Interviewer: The target is Lethal(3)malignant brain tumor-like protein 3, with this sequence: MKLEVVDPRVPFLIRVASISEVKGHQVRVSFDGWPDELAVWMDDDSPDIHPVGWCLKTGHPLEPPLSEYHWV

The starting nanobody, numbered sequentially along its chain, is: QVKLEESGGGLVQAGGSLRLSCAASGSTGSIPLMGWFRQAPGKEREFVADILTRDDKTYYADSVKGRFTIYRDNYKNTVYLQMNSLKPEDTAVYYCNAADGEPPRSYWGQGTQVTVSS

The predicted pose of the binder on its target:
Amino acid sequence: MKLEVVDPRVPFLIRVASISEVKGHQVRVSFDGWPDELAVWMDDDSPDIHPVGWCLKTGHPLEPPLSEYHWV
Amino acid sequence: QVKLEESGGGLVQAGGSLRLSCAASGSTGSIPLMGWFRQAPGKEREFVADILTRDDKTYYADSVKGRFTIYRDNYKNTVYLQMNSLKPEDTAVYYCNAADGEPPRSYWGQGTQVTVSS
């Protein structure tokens, strides 16, 4: 499942991410194409987690997933 | 608007070393995050390393850990990638990347070719 998530290191950027694990009310967010040590645990209702298409709808720039460019 | 200028690429034998440099201009202050990506022919662009300006914390792709070192100049928006123990699979165009909040986006350099012969 793809998501659009605020990068905790550089919060002005939104990156493509996936959920790699679920534990209770928390989800492990992995940023597509980035090292696993950058993955973060977040509350499932965090305001920094957005559905696919959120950046397009709101006009916020989306940092593309590195891996998605080569799927097509 | 941030502009990135890379240098230091070239041809090197396996086991050799190169140092890449990336100078940033056009920012009104420190650039929060600078780093390196690479792209081999027919492959997707992949993360190599980056460094946070605030605390100099560094992050590396597993494929380069222990061989590559990223660091920056304290007085300039310039980042370096020291590449040691180079392998043919490190052959790629290396791109400098910067994340800046004014405007809030990533910036990319033109790329510098690194070719590692066996």

Designer: All structures and outcomes here are model predictions, untested by experiment.

Interviewer: Tell me whether Y59->F affects how the nanobody binds.

Designer: It seems to: predicted binding weakens sharply. In CDR2, Y59 rests against the target's R9 and L38. Phenylalanine lacks only the hydroxyl, yet the complex can no longer be placed reliably, suggesting that this polar tip matters. The starting design remains the running best.

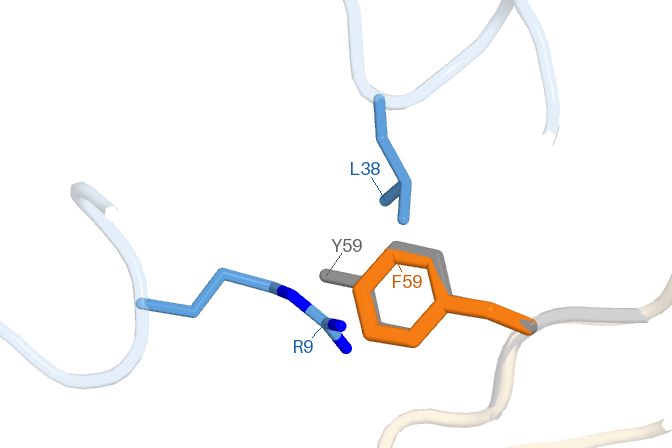
Y59->F overlaid on the earlier pose near R9 and L38, with the old side chain gray, the new orange and target residues blue. Each close-up shows one of several predicted models, with close polar atoms joined by dashes; the text follows the consensus of the predictions, so the two can differ.

Interviewer: Does binding survive Y59->D intact?

Designer: No, it is predicted to weaken greatly, with no dependable pose. Aspartate could complement the target's R9 in charge, but probably lacks the reach and surface of tyrosine's ring. Y59 stays.

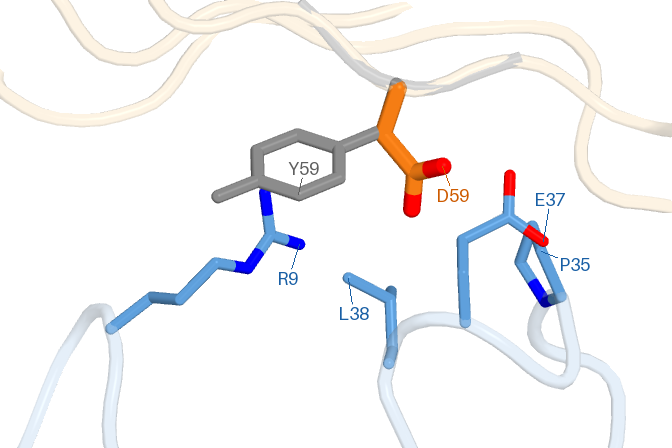
Y59->D overlaid on the earlier pose, with target R9, P35, E37 and L38.

Interviewer: True or false: G101->E makes it a weaker binder.

Designer: False, it becomes a stronger one in the model. This CDR3 glycine only grazes the target's F12, whereas glutamate lies against it, presumably using the nonpolar stem of its side chain. This candidate becomes the running best.

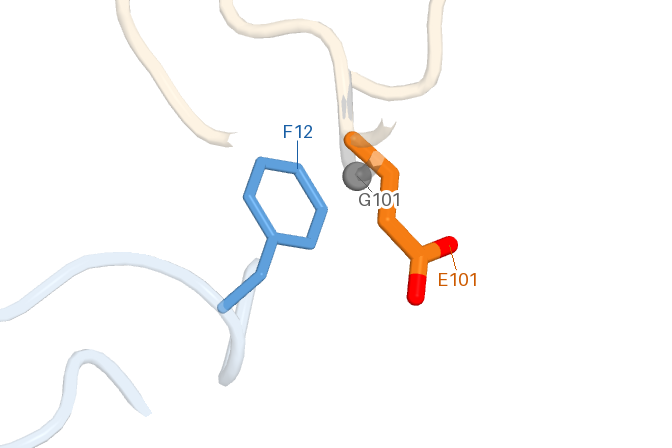
G101->E beside target F12.

Interviewer: Does D50->E with P103->E favour binding or disfavour it?

Designer: Favours it, by prediction. In CDR2, D50 forms a salt bridge with the target's R9. The longer glutamate keeps that bridge, and also touches and hydrogen-bonds to target W34. Framework V93 gains contact with target W71. Position 103 in CDR3 makes no lasting contact before or after, but neither swap is isolated, so neither takes the credit. Both enter the running best.

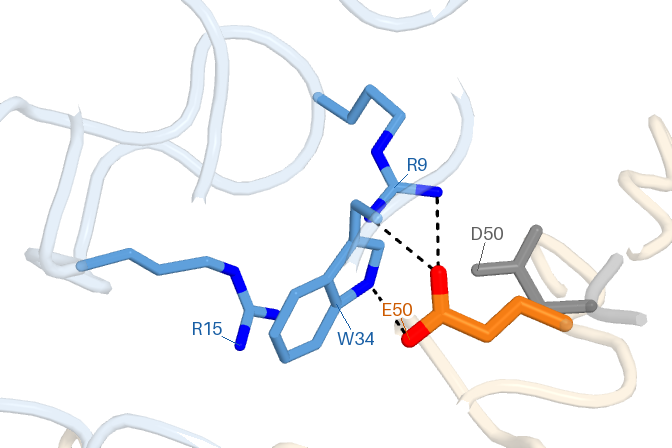
D50->E with target R9, R15 and W34.

Interviewer: Tell me plainly whether P32->S helps or harms binding.

Designer: Harms, and badly, the model says; the pose becomes uncertain. P32 in CDR1 sits against the target's F12. Proline offers a rigid, nonpolar ring that suits an aromatic neighbour, and serine probably gives up both that surface and the loop's stiffness.

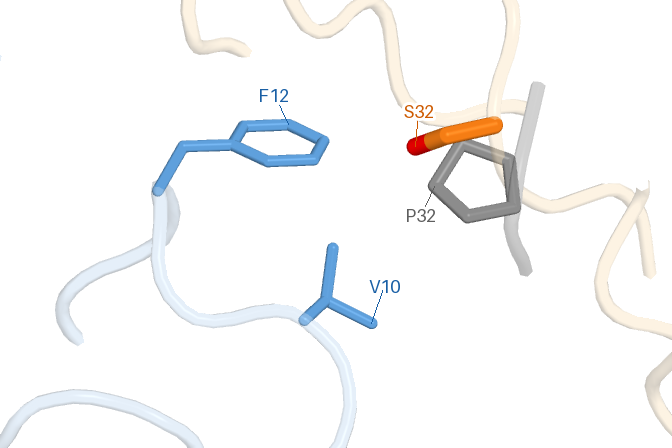
P32->S near target V10 and F12.

Interviewer: Tell me whether P32->Y affects binding.

Designer: It seems to: computed binding falls steeply, and no clear arrangement emerges. A larger ring is no substitute for proline beside the target's F12, so compact shape or backbone restraint may be what counts. P32 stays.

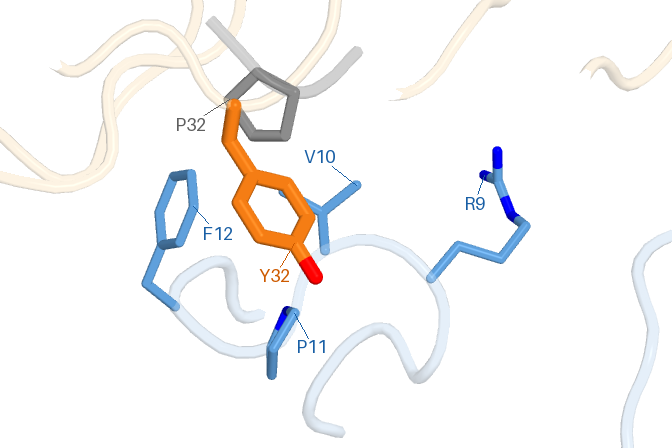
P32->Y with target R9, V10, P11 and F12.

Interviewer: Does binding survive L52->F with D100->Y intact?

Designer: No, it is expected to be far weaker. L52 in CDR2 leans on the target's R9, while D100 in CDR3 just brushes target F12. Two bulky rings might crowd this loop of the target, but without a trustworthy pose I cannot assign blame. Neither is kept.

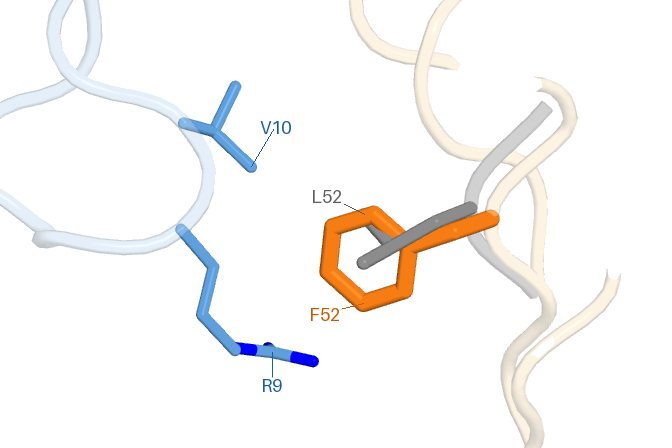
L52->F near target R9 and V10.

Interviewer: True or false: E50->Y makes it a weaker binder.

Designer: True, much weaker in the prediction. Tyrosine touches the target's W34 and L38, but the salt bridge to R9 and hydrogen bond to W34 are gone. The binder's L33 also loses contact with R9. Aspartate and glutamate both pair with that arginine, so negative charge here appears worth more than aromatic surface. E50 stays.

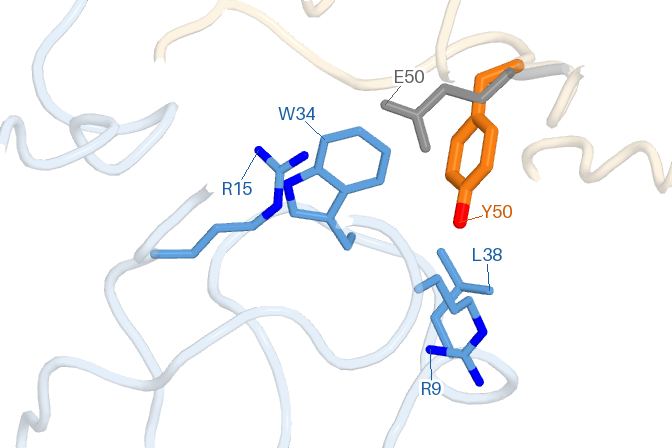
E50->Y among target R9, R15, W34 and L38.

Interviewer: Does L52->I with S106->N favour binding or disfavour it?

Designer: Strongly disfavours it, according to the model, which finds no convincing pose. Isoleucine branches closer to the backbone and may fit the target's R9 less well. S106 in CDR3 has both backbone and side-chain hydrogen bonding with target E63, which the longer asparagine could upset. Either might be responsible, and both are dropped.

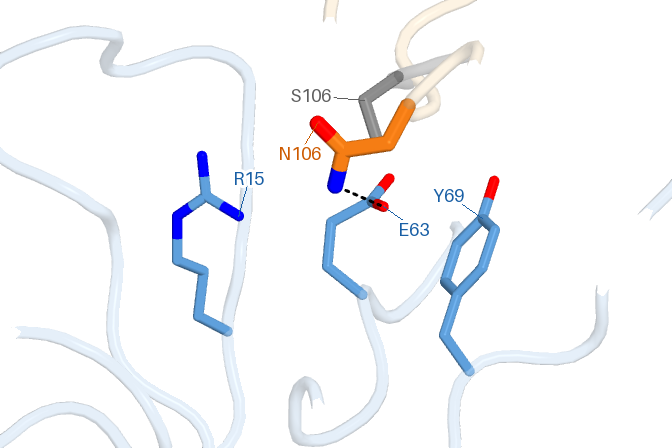
S106->N with target R15, E63 and Y69.

Interviewer: Tell me plainly whether E101->F helps or harms.

Designer: Harms: predicted binding drops a long way, and the placement is unreliable. Glutamate improves on glycine by reaching the target's F12, but a rigid ring may not fit where a flexible chain does. Losing the charge could matter too. E101 stays.

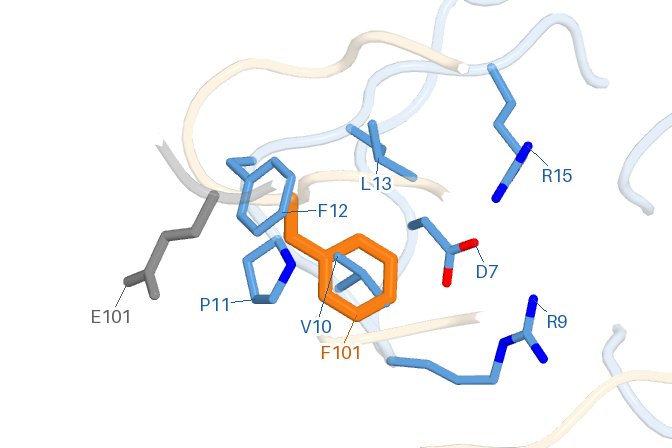
E101->F overlaid on the earlier pose, with target residues including R9, F12 and R15.

Interviewer: Tell me whether L33->S affects binding.

Designer: It seems to: modelled binding weakens greatly. L33 in CDR1 nestles against the target's R9 and V10, whereas serine only skims V10. The hydrogen bond from binder E50 to target W34 disappears too, so leucine probably supports neighbouring contacts as well as its own. It stays.

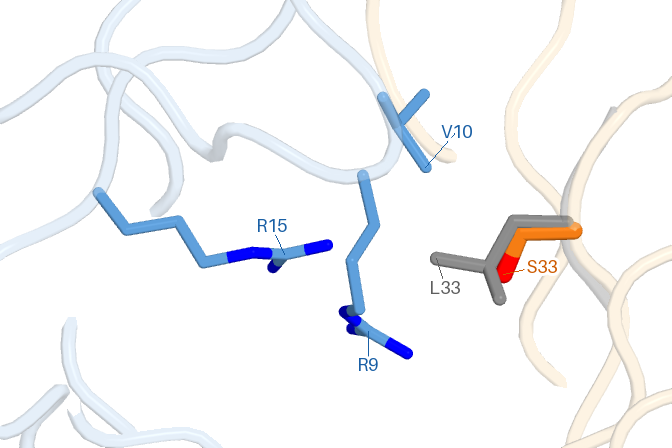
L33->S near target R9, V10 and R15.

Interviewer: Does binding survive A99->G intact?

Designer: No, the prediction is much weaker binding, with no settled pose. The methyl of A99 in CDR3 meets the target's F12. Removing it probably leaves a gap and loosens the loop. A99 stays.

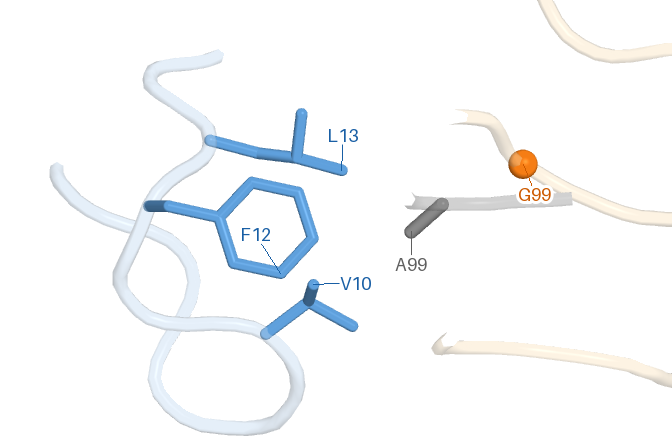
A99->G with target V10, F12 and L13.

Interviewer: True or false: Y59->N with S106->K makes it a weaker binder.

Designer: True, far weaker as computed, and the pose is in doubt. In the running best, Y59 spans the target's R9, E37 and L38, and S106 hydrogen-bonds to target E63. Lysine's charge could suit E63, but the pair fails. Other Y59 replacements fare badly alone, so this says little about lysine. Neither is kept.

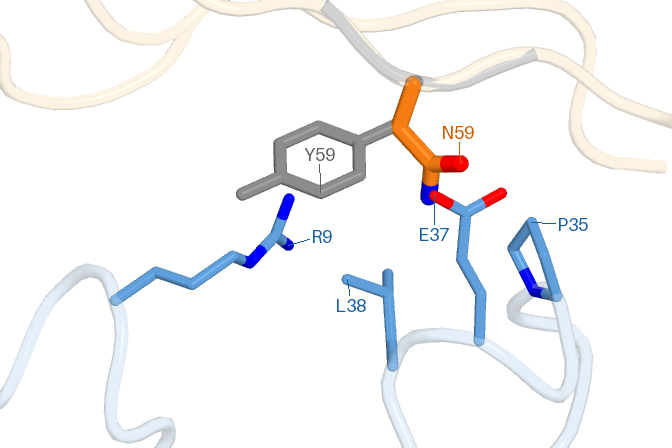
Y59->N overlaid on the earlier pose, with target R9, P35, E37 and L38.

Interviewer: Does L52->F with A99->I favour binding or disfavour it?

Designer: Disfavours it heavily in the model, leaving no credible arrangement. Both swaps add bulk at existing contacts, with the target's R9 and F12 respectively. Crowding is plausible, but their effects cannot be separated. The running best is unchanged.

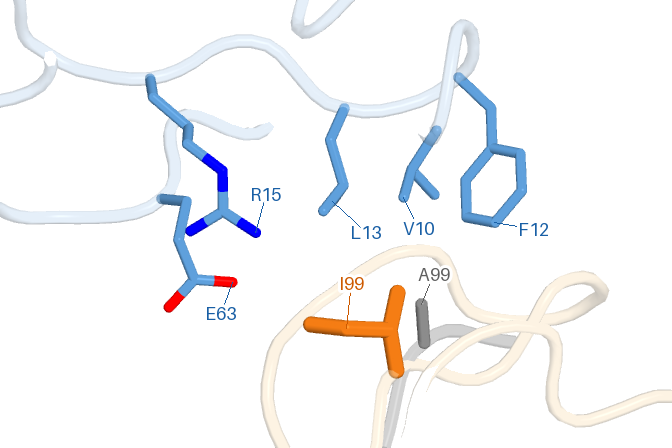
A99->I with target V10, F12, L13, R15 and E63.

Interviewer: Tell me plainly whether P32->L with D100->E helps or harms.

Designer: Harms, by a wide predicted margin, with no firm pose. D100 has only slight contact with the target's F12, while P32 lies snugly against it. Given the other swaps at 32, losing proline is my suspect, though glutamate is not cleared. Both are dropped.

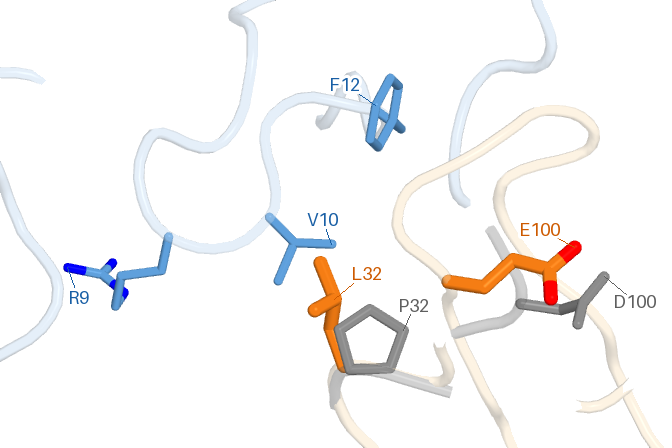
P32->L and D100->E near target R9, V10 and F12.

Interviewer: Tell me whether D100->F affects binding.

Designer: It seems to: predicted binding improves. Phenylalanine, like aspartate, only glances off the target's F12, so direct contact doesn't explain the gain. The binder's P32 now also reaches target V10, perhaps through a subtle shift in the loops. This also suggests that a ring at 100 need not be what spoiled the earlier pairing with L52->F. This candidate becomes the running best.

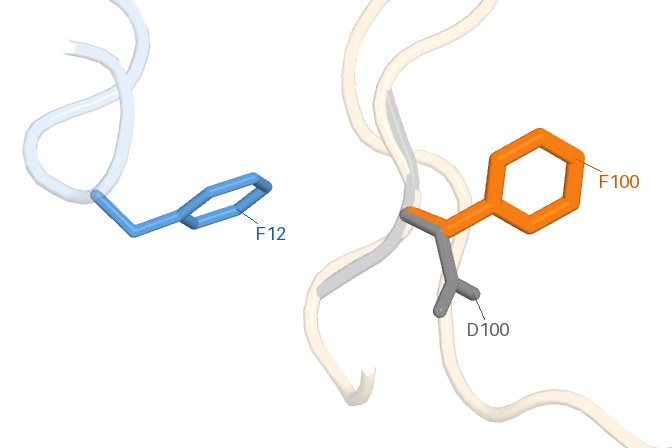
D100->F beside target F12.

Interviewer: Which design is best overall?

Designer: The one carrying D50->E, D100->F, G101->E and P103->E. It is predicted to bind far better than the start, with a confidently modelled interface. Its sequence is: QVKLEESGGGLVQAGGSLRLSCAASGSTGSIPLMGWFRQAPGKEREFVAEILTRDDKTYYADSVKGRFTIYRDNYKNTVYLQMNSLKPEDTAVYYCNAAFEEEPRSYWGQGTQVTVSS

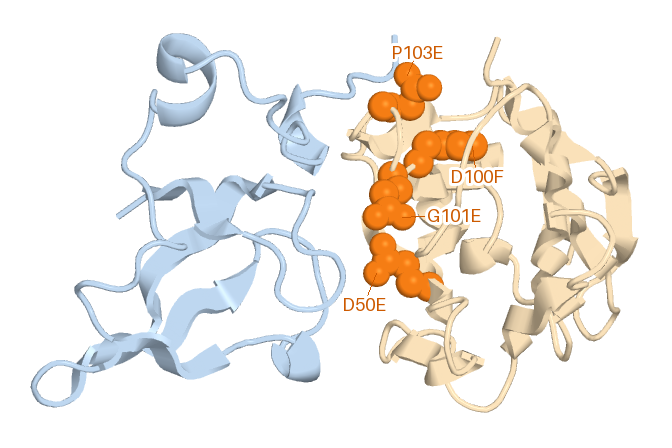
The whole final complex, with the target pale blue, the binder pale orange and side chains that differ from the start as orange spheres.

Interviewer: What does this target want from a binder?

Designer: The predictions favour a close fit around the target's R9, V10 and F12. For R9, they favour an acid at binder position 50, with glutamate also reaching target W34, alongside leucine at 33 and tyrosine at 59. Around F12, they favour compact proline at 32, alanine at 99 and flexible glutamate at 101, with phenylalanine at 100 perhaps helping indirectly. L52 against target R9 and S106 bonded to target E63 are sensible to keep, though they are only ever swapped in pairs.

The framework contributes too, although no swap probes it. Binder F37 and F47 meet target W34, while binder Q39, P41, R45, V93 and W108 cover target Y69 and W71.

The predictions argue against removing the charge at 50, shrinking 33 or 99, putting phenylalanine at 101, or replacing P32 or Y59, where even losing a hydroxyl is costly. The favoured swaps extend an existing interaction or alter positions that hardly touch the target.